Designing a nanobody against a BrnT family toxin

A proline sits in the middle of a hydrophobic stretch of the target, with two helical phenylalanines just before it and a leucine and another phenylalanine just after. The target is a BrnT family toxin from Pseudomonadota, and the binder is a nanobody. All structures and binding effects described here are computed predictions, and none comes from an experiment.

Target sequence: MDVRYELNGLSFVWDARKASINPLRHDGITFEQAATVFFDPLFRLVDASRHDEARDAVIGYDATARLLFVVHIERSDEVIRLISARRATQEERRTHEHS

Starting nanobody: QVQLQESGGGLVQAGGSLRLSCAASGTITMRHLEGWYRQAPGKEREFVAAILLNGYTIYADSVKGRFTISRDNAKNTVYLQMNSLKPEDTAVYYCAVKDILRRYSDNDAYWGQGTQVTVSS

Predicted starting complex, target first:
């Protein structure tokens, strides 16, 4: 089931089951918290494509100052589909802090 | 494809005010985060303020209460009103536009050329 979520005028969508699992697998990180990363003015976008599916990831700080890696897919109607959210790795943090 | 032109920098005494402008060519949508960043000599570039097309604003803690970002949608122009200026605000100020959903080349933003702000004590 798709859940729709609006934050600061941007629209997000995600699968309810993935959203319930994500905090259990990734340090309590919720998709609502992951959405806040898109408003970190220092965010970076990276390619996160897998197999035949085009995906992007955003690296940036959430509202509680955690550096996150948020996998998403752009929708044609300006809706962002969130796929997963986790803490950035140590290497991703070093790259982010020196860019 | 967006091009940005800053203006309004200059020399001002501490406690004074300046208003920076950033005129954009090209289409700005709700996906675009327009903002101001600054860089002092020998320091890393730091975030100052940002705005979305719907008026949502973000400020760095160091400028809250002193700086105001705003947008004139008809002129496709973003303004930074800087009040109560301090010598530590001295920097080159850059406007930038980030597309929240798409990567640009080697950077994820379009940048202006920069405008110098110098605050004398």
């Amino acid at each position: 089931m798709d859940v729709r979520y609006e934050l600061n005028g941007l629209s997000f969508v995600w699968d309810a089951r993935k959203a319930s699992i994500n905090p259990l697998r990734h340090d309590g990180i919720t998709f609502e918290q992951a959405a806040t990363v898109f408003f970190d003015p220092l965010f970076r976008l990276v390619d996160a494509s897998r197999h035949d599916e085009a995906r992007d990831a955003v690296i940036g700080y959430d509202a509680t100052a955690r550096l996150l890696f948020v996998v998403h897919i752009e929708r044609s109607d300006e809706v962002i589909r969130l796929i997963s959210a986790r803490r950035a790795t140590q290497e991703e943090r070093r790259t982010h802090e020196h860019s | 494809q967006v091009q940005l032109q800053e203006s309004g920098g200059g020399l001002v005494q501490a406690g004074g005010s300046l208003r920076l402008s950033c005129a954009a060519s090209g289409t700005i949508t709700m996906r675009h985060l327009e903002g101001w960043y600054r860089q002092a000599p020998g320091k890393e570039r730091e975030f100052v303020a940002a705005i979305l097309l719907n008026g949502y604003t973000i400020y760095a803690d160091s400028v809250k209460g002193r700086f105001t970002i705003s947008r004139d949608n008809a002129k496709n122009t973003v303004y930074l009103q800087m009040n109560s200026l301090k010598p530590e605000d001295t920097a080159v100020y850059y406007c930038a536009v980030k597309d929240i959903l798409r990567r640009y080349s080697d950077n994820d933003a379009y940048w202006g050329q920069g405008t110098q702000v110098t605050v004398s004590s």

Numbering runs sequentially along each chain and follows no antibody scheme. In the starting model, the binder's Leu33, Tyr37, Phe47 and Lys98 gather around that proline, the target's Pro41. Of the binding loops, CDR1 reaches the target's Gly9 and Glu74, CDR2 meets its Asn8 and Phe39, and CDR3 lies across strands that include its Leu45, Asp56 and Ile80. Each step mutates the template, the best nanobody so far, and is judged against it.

What is the verdict on arginine 31 to tyrosine together with isoleucine 58 to tyrosine: a help, a hindrance or neither? A predicted hindrance. In the template, Arg31 of CDR1 forms a salt bridge with the target's Glu74, and Ile58 of CDR2 rests against its Phe39. The variant has no reliable placement on the target. Lost charge or added bulk could be responsible, and this step cannot separate them.

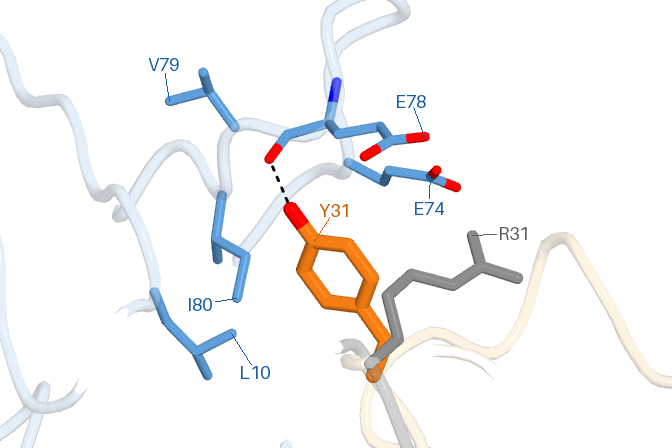
Arginine 31 to tyrosine near the target's Leu10, Glu74 and Glu78, with the old side chain gray, the new one orange and target residues blue. These views use one predicted model apiece and draw its polar contacts as dashes; the description keeps to bonds found in a majority of the models.

Is the interaction likely to be reinforced by methionine 30 to serine? No, it is likely undermined. Met30 in CDR1 leans on the target's Gly9, and with serine the model finds no convincing way to dock. The short, polar side chain may be unable to replace that nonpolar contact.

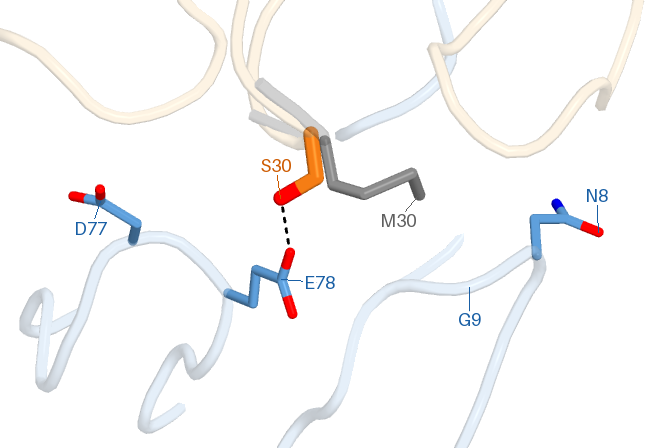
Methionine 30 to serine beside the target's Asn8, Gly9, Asp77 and Glu78.

Should we expect methionine 30 to serine, paired with leucine 101 to phenylalanine, to boost binding? Yes, a boost is predicted. Ser30 gives up the target's Gly9 and hydrogen-bonds to its Glu78. In CDR3, Leu101 touches the target's Glu74 and Ile80, whereas Phe101 spreads along its His72, Ile73 and Glu74. The binder's Ile100 leaves the target's Leu10 but gains contact with Ile80 and a backbone hydrogen bond to His72.

Since serine alone fares worse, the phenylalanine appears to make the difference, perhaps by seating the loop against the strand with its broad ring. Both mutations enter the template.

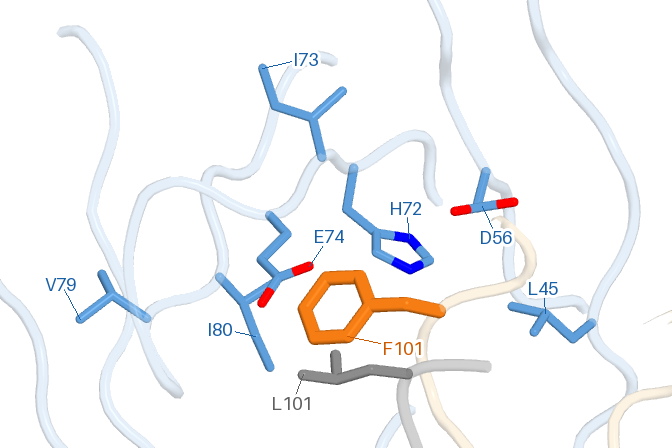
Leucine 101 to phenylalanine among the target's His72, Ile73, Glu74 and Ile80.

Is the arginine 102 to glycine variant a downgrade from the template? Yes, a large predicted downgrade. Arg102 in CDR3 now lies along the target's Leu45, Val46, Asp47 and Asp56, and its backbone hydrogen-bonds to Asp56. The variant cannot be placed with confidence. Glycine removes the whole side chain and adds flexibility, and either could unsettle the loop.

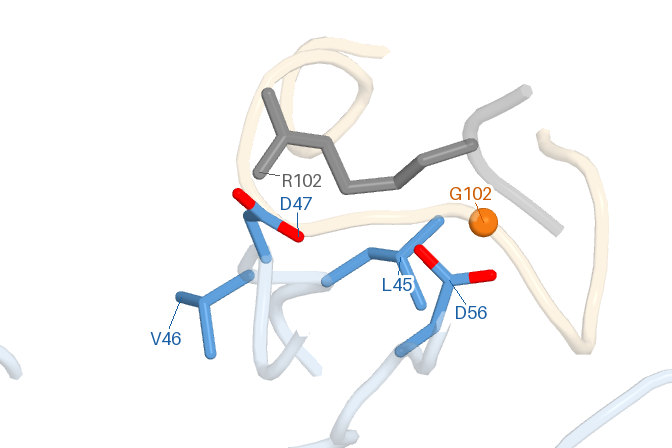
Arginine 102 to glycine, overlaid on the template's pose, by the target's Leu45, Val46, Asp47 and Asp56.

Do isoleucine 58 to phenylalanine and arginine 102 to tyrosine help, hinder or do neither? They are predicted to hinder badly. Rigid rings replace the binder's isoleucine against the target's Phe39 and its flexible, positive arginine beside Asp47 and Asp56. No dependable complex emerges, and the blame cannot be assigned to either mutation.

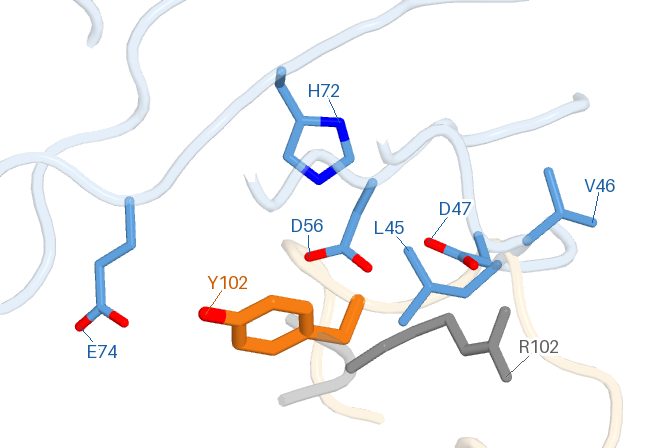
Arginine 102 to tyrosine, overlaid on the template's pose, near the target's Leu45, Asp47, Asp56 and His72.

Is lysine 98 to proline likely to reinforce the interaction? No, it is likely to undermine it severely. Lys98 in CDR3 hydrogen-bonds to the backbone of the target's Pro41 and Phe43 and also lies against Phe43. Proline cannot donate hydrogen bonds and constrains the binder's own backbone, which may be why the variant's position on the target is unresolved.

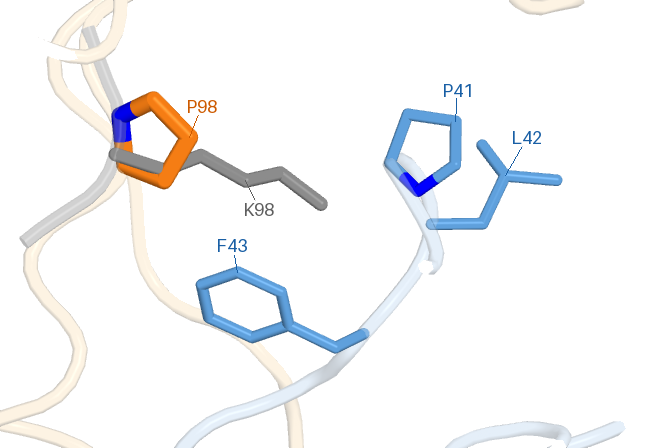
Lysine 98 to proline, overlaid on the template's pose, facing the target's Pro41, Leu42 and Phe43.

Should arginine 102 to leucine be expected to boost binding? No, expect a steep decline, again without a trustworthy modelled complex. Leucine could in principle suit the target's Leu45 and Val46, but it lacks arginine's reach and offers no charge to Asp47 or Asp56. Taken with the glycine and tyrosine variants, this suggests that the site prefers a long, positive side chain.

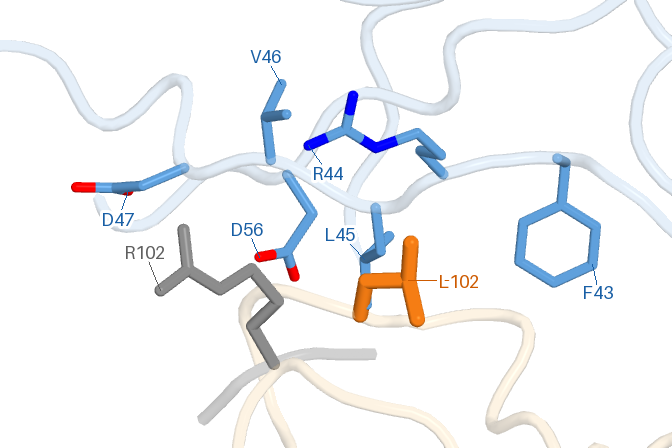
Arginine 102 to leucine, overlaid on the template's pose, alongside the target's Leu45, Val46, Asp47 and Asp56.

Should isoleucine 100 to valine be considered a downgrade? No, it is a large predicted upgrade. Valine keeps this CDR3 position's contacts with the target's Phe38 and Ile80 and its backbone hydrogen bond to His72, and it adds contact with Phe43. The binder's Phe101 now reaches the target's Ile80 too, although Arg31 loses its salt bridge to Glu74. Being one carbon smaller, valine may let the loop settle more snugly into this hydrophobic patch. It is carried forward.

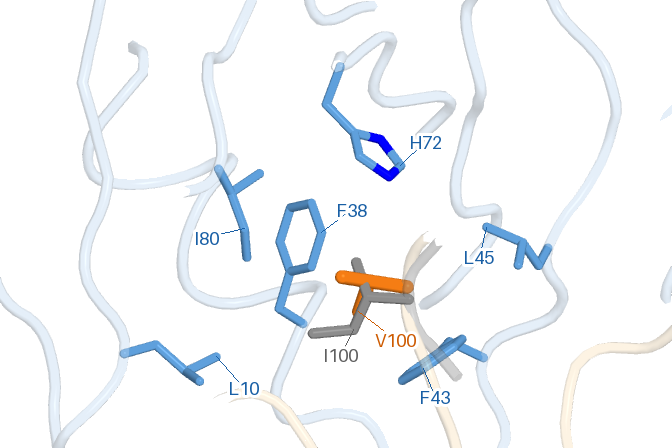
Isoleucine 100 to valine amid the target's Phe38, Phe43, His72 and Ile80.

What is the verdict on asparagine 54 to serine? A predicted help. Either residue at this CDR2 position hydrogen-bonds to the backbone of the target's Asn8, so the smaller side chain suffices. The binder's Tyr56 actually loses its own hydrogen bond to Asn8, and the contacts do not explain the gain. Ser54 joins the template.

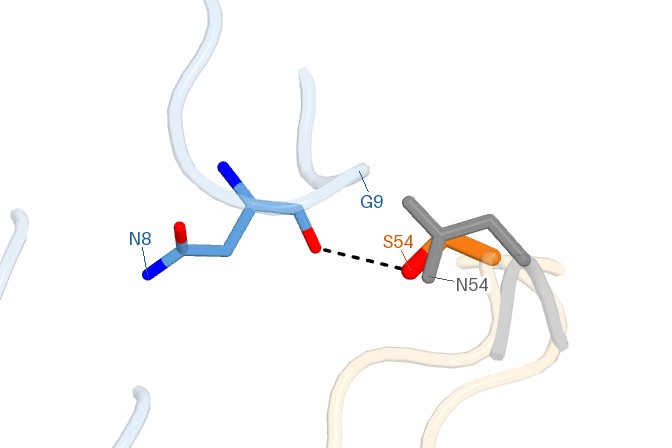
Asparagine 54 to serine next to the target's Asn8 and Gly9.

Are isoleucine 58 to tyrosine and tyrosine 104 to leucine likely to reinforce the interaction? No, they are likely to weaken it greatly. Where Ile58 rests on the target's Phe39, Tyr58 hydrogen-bonds to that residue's backbone and touches Pro41. Tyr104 in CDR3 has no lasting target contact, while Leu104 meets the target's Ser76 and Glu78 and makes a backbone hydrogen bond to Glu74.

Other contacts appear too, but the binder's Ser30 and Ser54 lose their hydrogen bonds and its Leu52 leaves the target's Leu10. The new contacts seem a poor trade for the old.

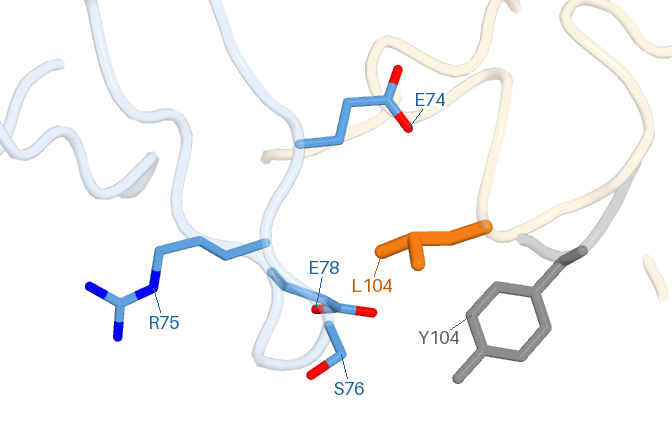
Tyrosine 104 to leucine near the target's Glu74, Ser76 and Glu78, with the template overlaid on the new pose.

Should we expect a boost from tyrosine 104 to leucine alone? No, expect a sharp decline. Leu104 again bonds through its backbone to the target's Glu74 and touches Ser76. The binder's Arg102 gains a salt bridge to the target's Asp56 but leaves Val46, and Ser30 loses its bond to Glu78. Tyrosine may help shape CDR3 even without a persistent target contact.

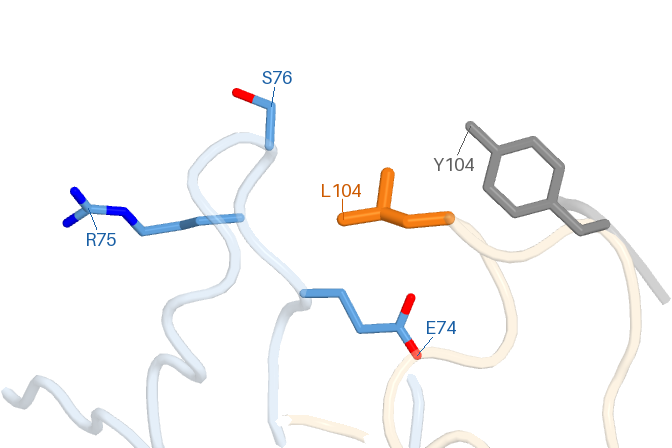
Tyrosine 104 to leucine by the target's Glu74, Arg75 and Ser76, with the template overlaid on the new pose.

Is isoleucine 58 to tyrosine, by itself, a downgrade? Yes, a large predicted one. The isoleucine's contact with the target's Phe39 gives way to a complex too uncertain to interpret. Every variant with a ring here has fared worse, suggesting that a compact aliphatic side chain fits better against Phe39.

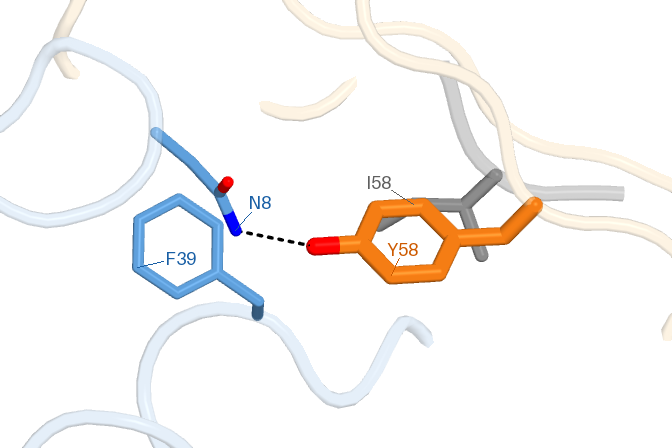
Isoleucine 58 to tyrosine near the target's Asn8 and Phe39.

On the present template, do arginine 31 to tyrosine and isoleucine 58 to tyrosine help or hinder? They are a severe predicted hindrance, and the model settles on no clear arrangement. Arg31 now lies against the target's Asp77 and hydrogen-bonds to its backbone, while Ile58 still meets Phe39. Tyr58 is damaging alone, so this step says little about Tyr31.

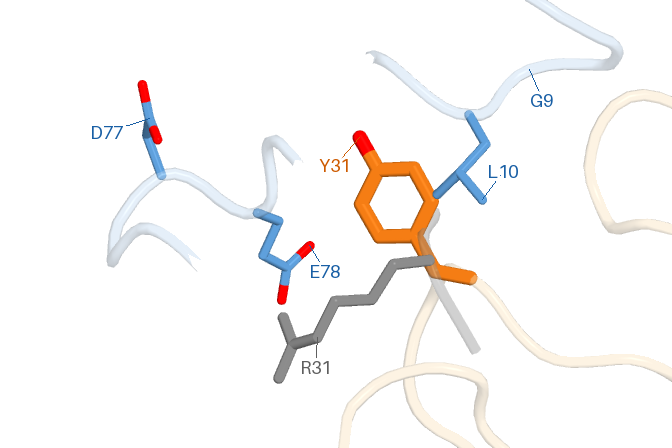
Arginine 31 to tyrosine close to the target's Gly9, Leu10, Asp77 and Glu78.

Is aspartate 106 to glycine likely to reinforce the interaction? No, it is likely to undermine it heavily. Neither residue keeps a contact with the target from this CDR3 position. The binder's Arg103 picks up the target's Ala54, but Arg31 loses its bond to Asp77, Leu52 leaves Leu10, and Arg102 no longer lies against Asp56. A more flexible loop could account for these indirect effects.

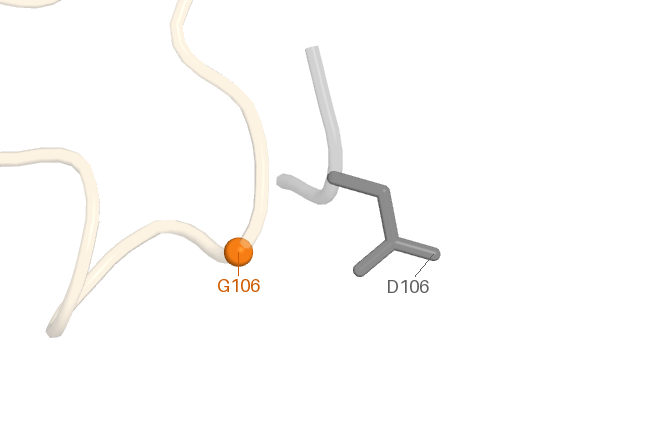
Aspartate 106 to glycine, with the template overlaid on the new pose and no target residue near enough to draw.

Should threonine 29 to valine with tyrosine 104 to leucine boost binding? No, a large decline is expected. Thr29 in CDR1 only grazes the target's Asp77 and Glu78, and neither new residue holds a contact. The binder's Asp108 gains a salt bridge to the target's Arg44, but Arg31 and Val100 lose their hydrogen bonds to Asp77 and His72, and Leu52 leaves Leu10. Since Leu104 is harmful alone, valine's share is unknown.

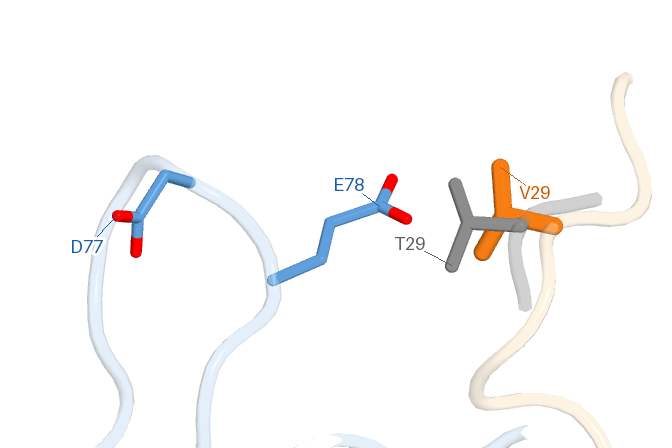
Threonine 29 to valine beside the target's Asp77 and Glu78.

Is the variant combining tyrosine 56 to threonine and tyrosine 104 to leucine a downgrade? Yes, a large one in the prediction. Tyr56 in CDR2 covers the target's Asn8 and Phe39, whereas threonine merely brushes Asn8. Leu104 bonds through its backbone to the target's Glu74 and touches Glu78. The nanobody shifts, and its Ser30 and Arg31 swap their hydrogen bonds for a contact with the target's Gly9 and a salt bridge to Glu78, respectively. Threonine's own cost is not isolated.

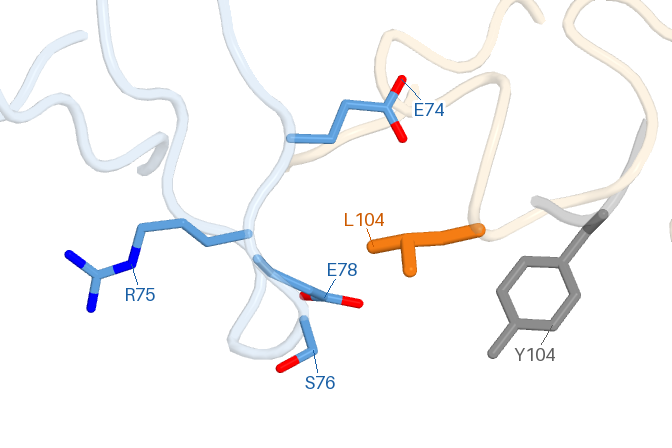
Tyrosine 104 to leucine near the target's Glu74, Ser76 and Glu78, with the template overlaid on the new pose.

What is the verdict on serine 30 to aspartate with valine 100 to threonine? A major predicted hindrance, with no credible docking. Aspartate brings a negative charge to where Ser30 hydrogen-bonds to the target's acidic Glu78. Threonine has valine's shape but brings a hydroxyl to the target's nonpolar Phe38, Phe43 and Ile80. Either mismatch could be the cause.

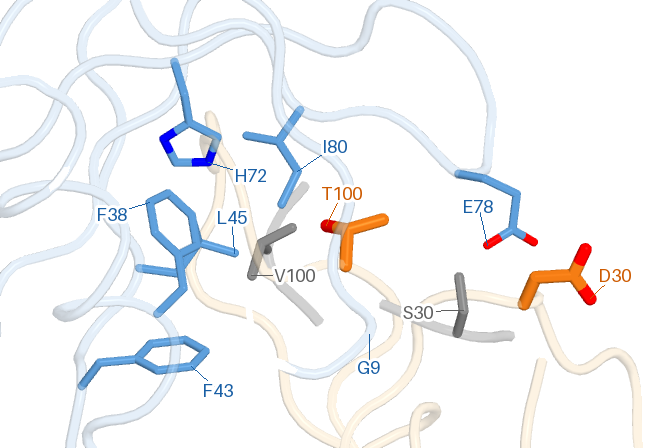
Serine 30 to aspartate and valine 100 to threonine, overlaid on the template's pose, with the target's Phe38, Phe43, Glu78 and Ile80.

Is arginine 31 to tyrosine, on its own, likely to reinforce the interaction? No, it is likely to undermine it greatly. The variant has no well-defined position on the target. Removing the arginine that hydrogen-bonds to the target's Asp77 backbone also removes a positive charge beside an acidic loop, which plausibly explains the loss.

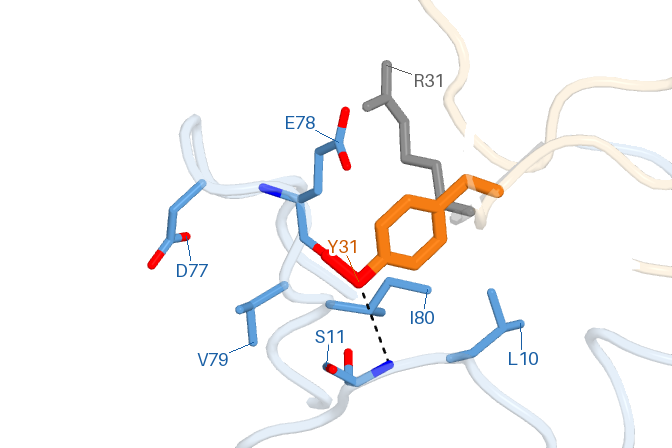
Arginine 31 to tyrosine near the target's Leu10, Asp77, Glu78 and Ile80.

The best design overall carries methionine 30 to serine, asparagine 54 to serine, isoleucine 100 to valine and leucine 101 to phenylalanine. It is predicted to bind far better than the starting nanobody, and its interface is modelled with confidence.

Final nanobody: QVQLQESGGGLVQAGGSLRLSCAASGTITSRHLEGWYRQAPGKEREFVAAILLSGYTIYADSVKGRFTISRDNAKNTVYLQMNSLKPEDTAVYYCAVKDVFRRYSDNDAYWGQGTQVTVSS

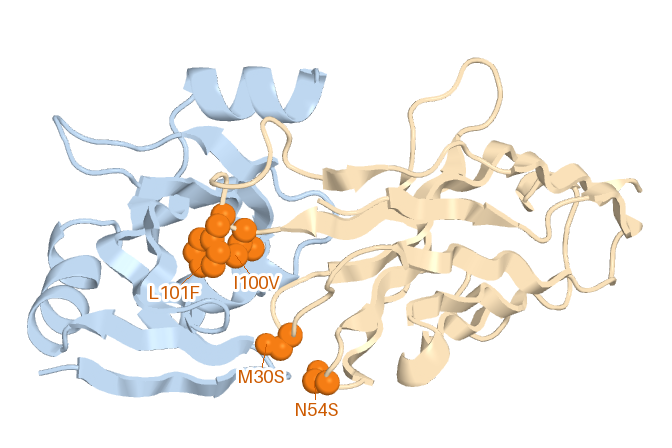
The whole final complex, with the target pale blue, the binder pale orange and the side chains that differ from the start as orange spheres.

The predictions favor a closely fitted hydrophobic center: a small, nonpolar Val100 against the target's Phe38, Phe43 and Ile80, and an aromatic Phe101 along its His72 to Glu74. Beside them, the binder's Lys98 and Tyr37 hydrogen-bond to the target's backbone around Pro41, while Leu33 and Phe47 cover the proline. In CDR2, the models favor a compact Ile58 against the target's Phe39 and a small, polar Ser54 at its Asn8.

Toward the target's acidic patches, the predictions favor long, positive side chains. The binder's Arg31 meets the target's Asp77, Arg102 forms a salt bridge with Asp47, and Arg103, never mutated here, pairs with Glu74 and Asp77. Ser30 supplies a neutral partner for the target's Glu78.

The models argue against tyrosine at binder positions 31 and 58, proline at 98, and giving up Arg102. Less firmly, they disfavor a negative charge at 30 or a polar group at 100. They also favor keeping Tyr104 and Asp106, which may support the interface without lasting target contacts of their own.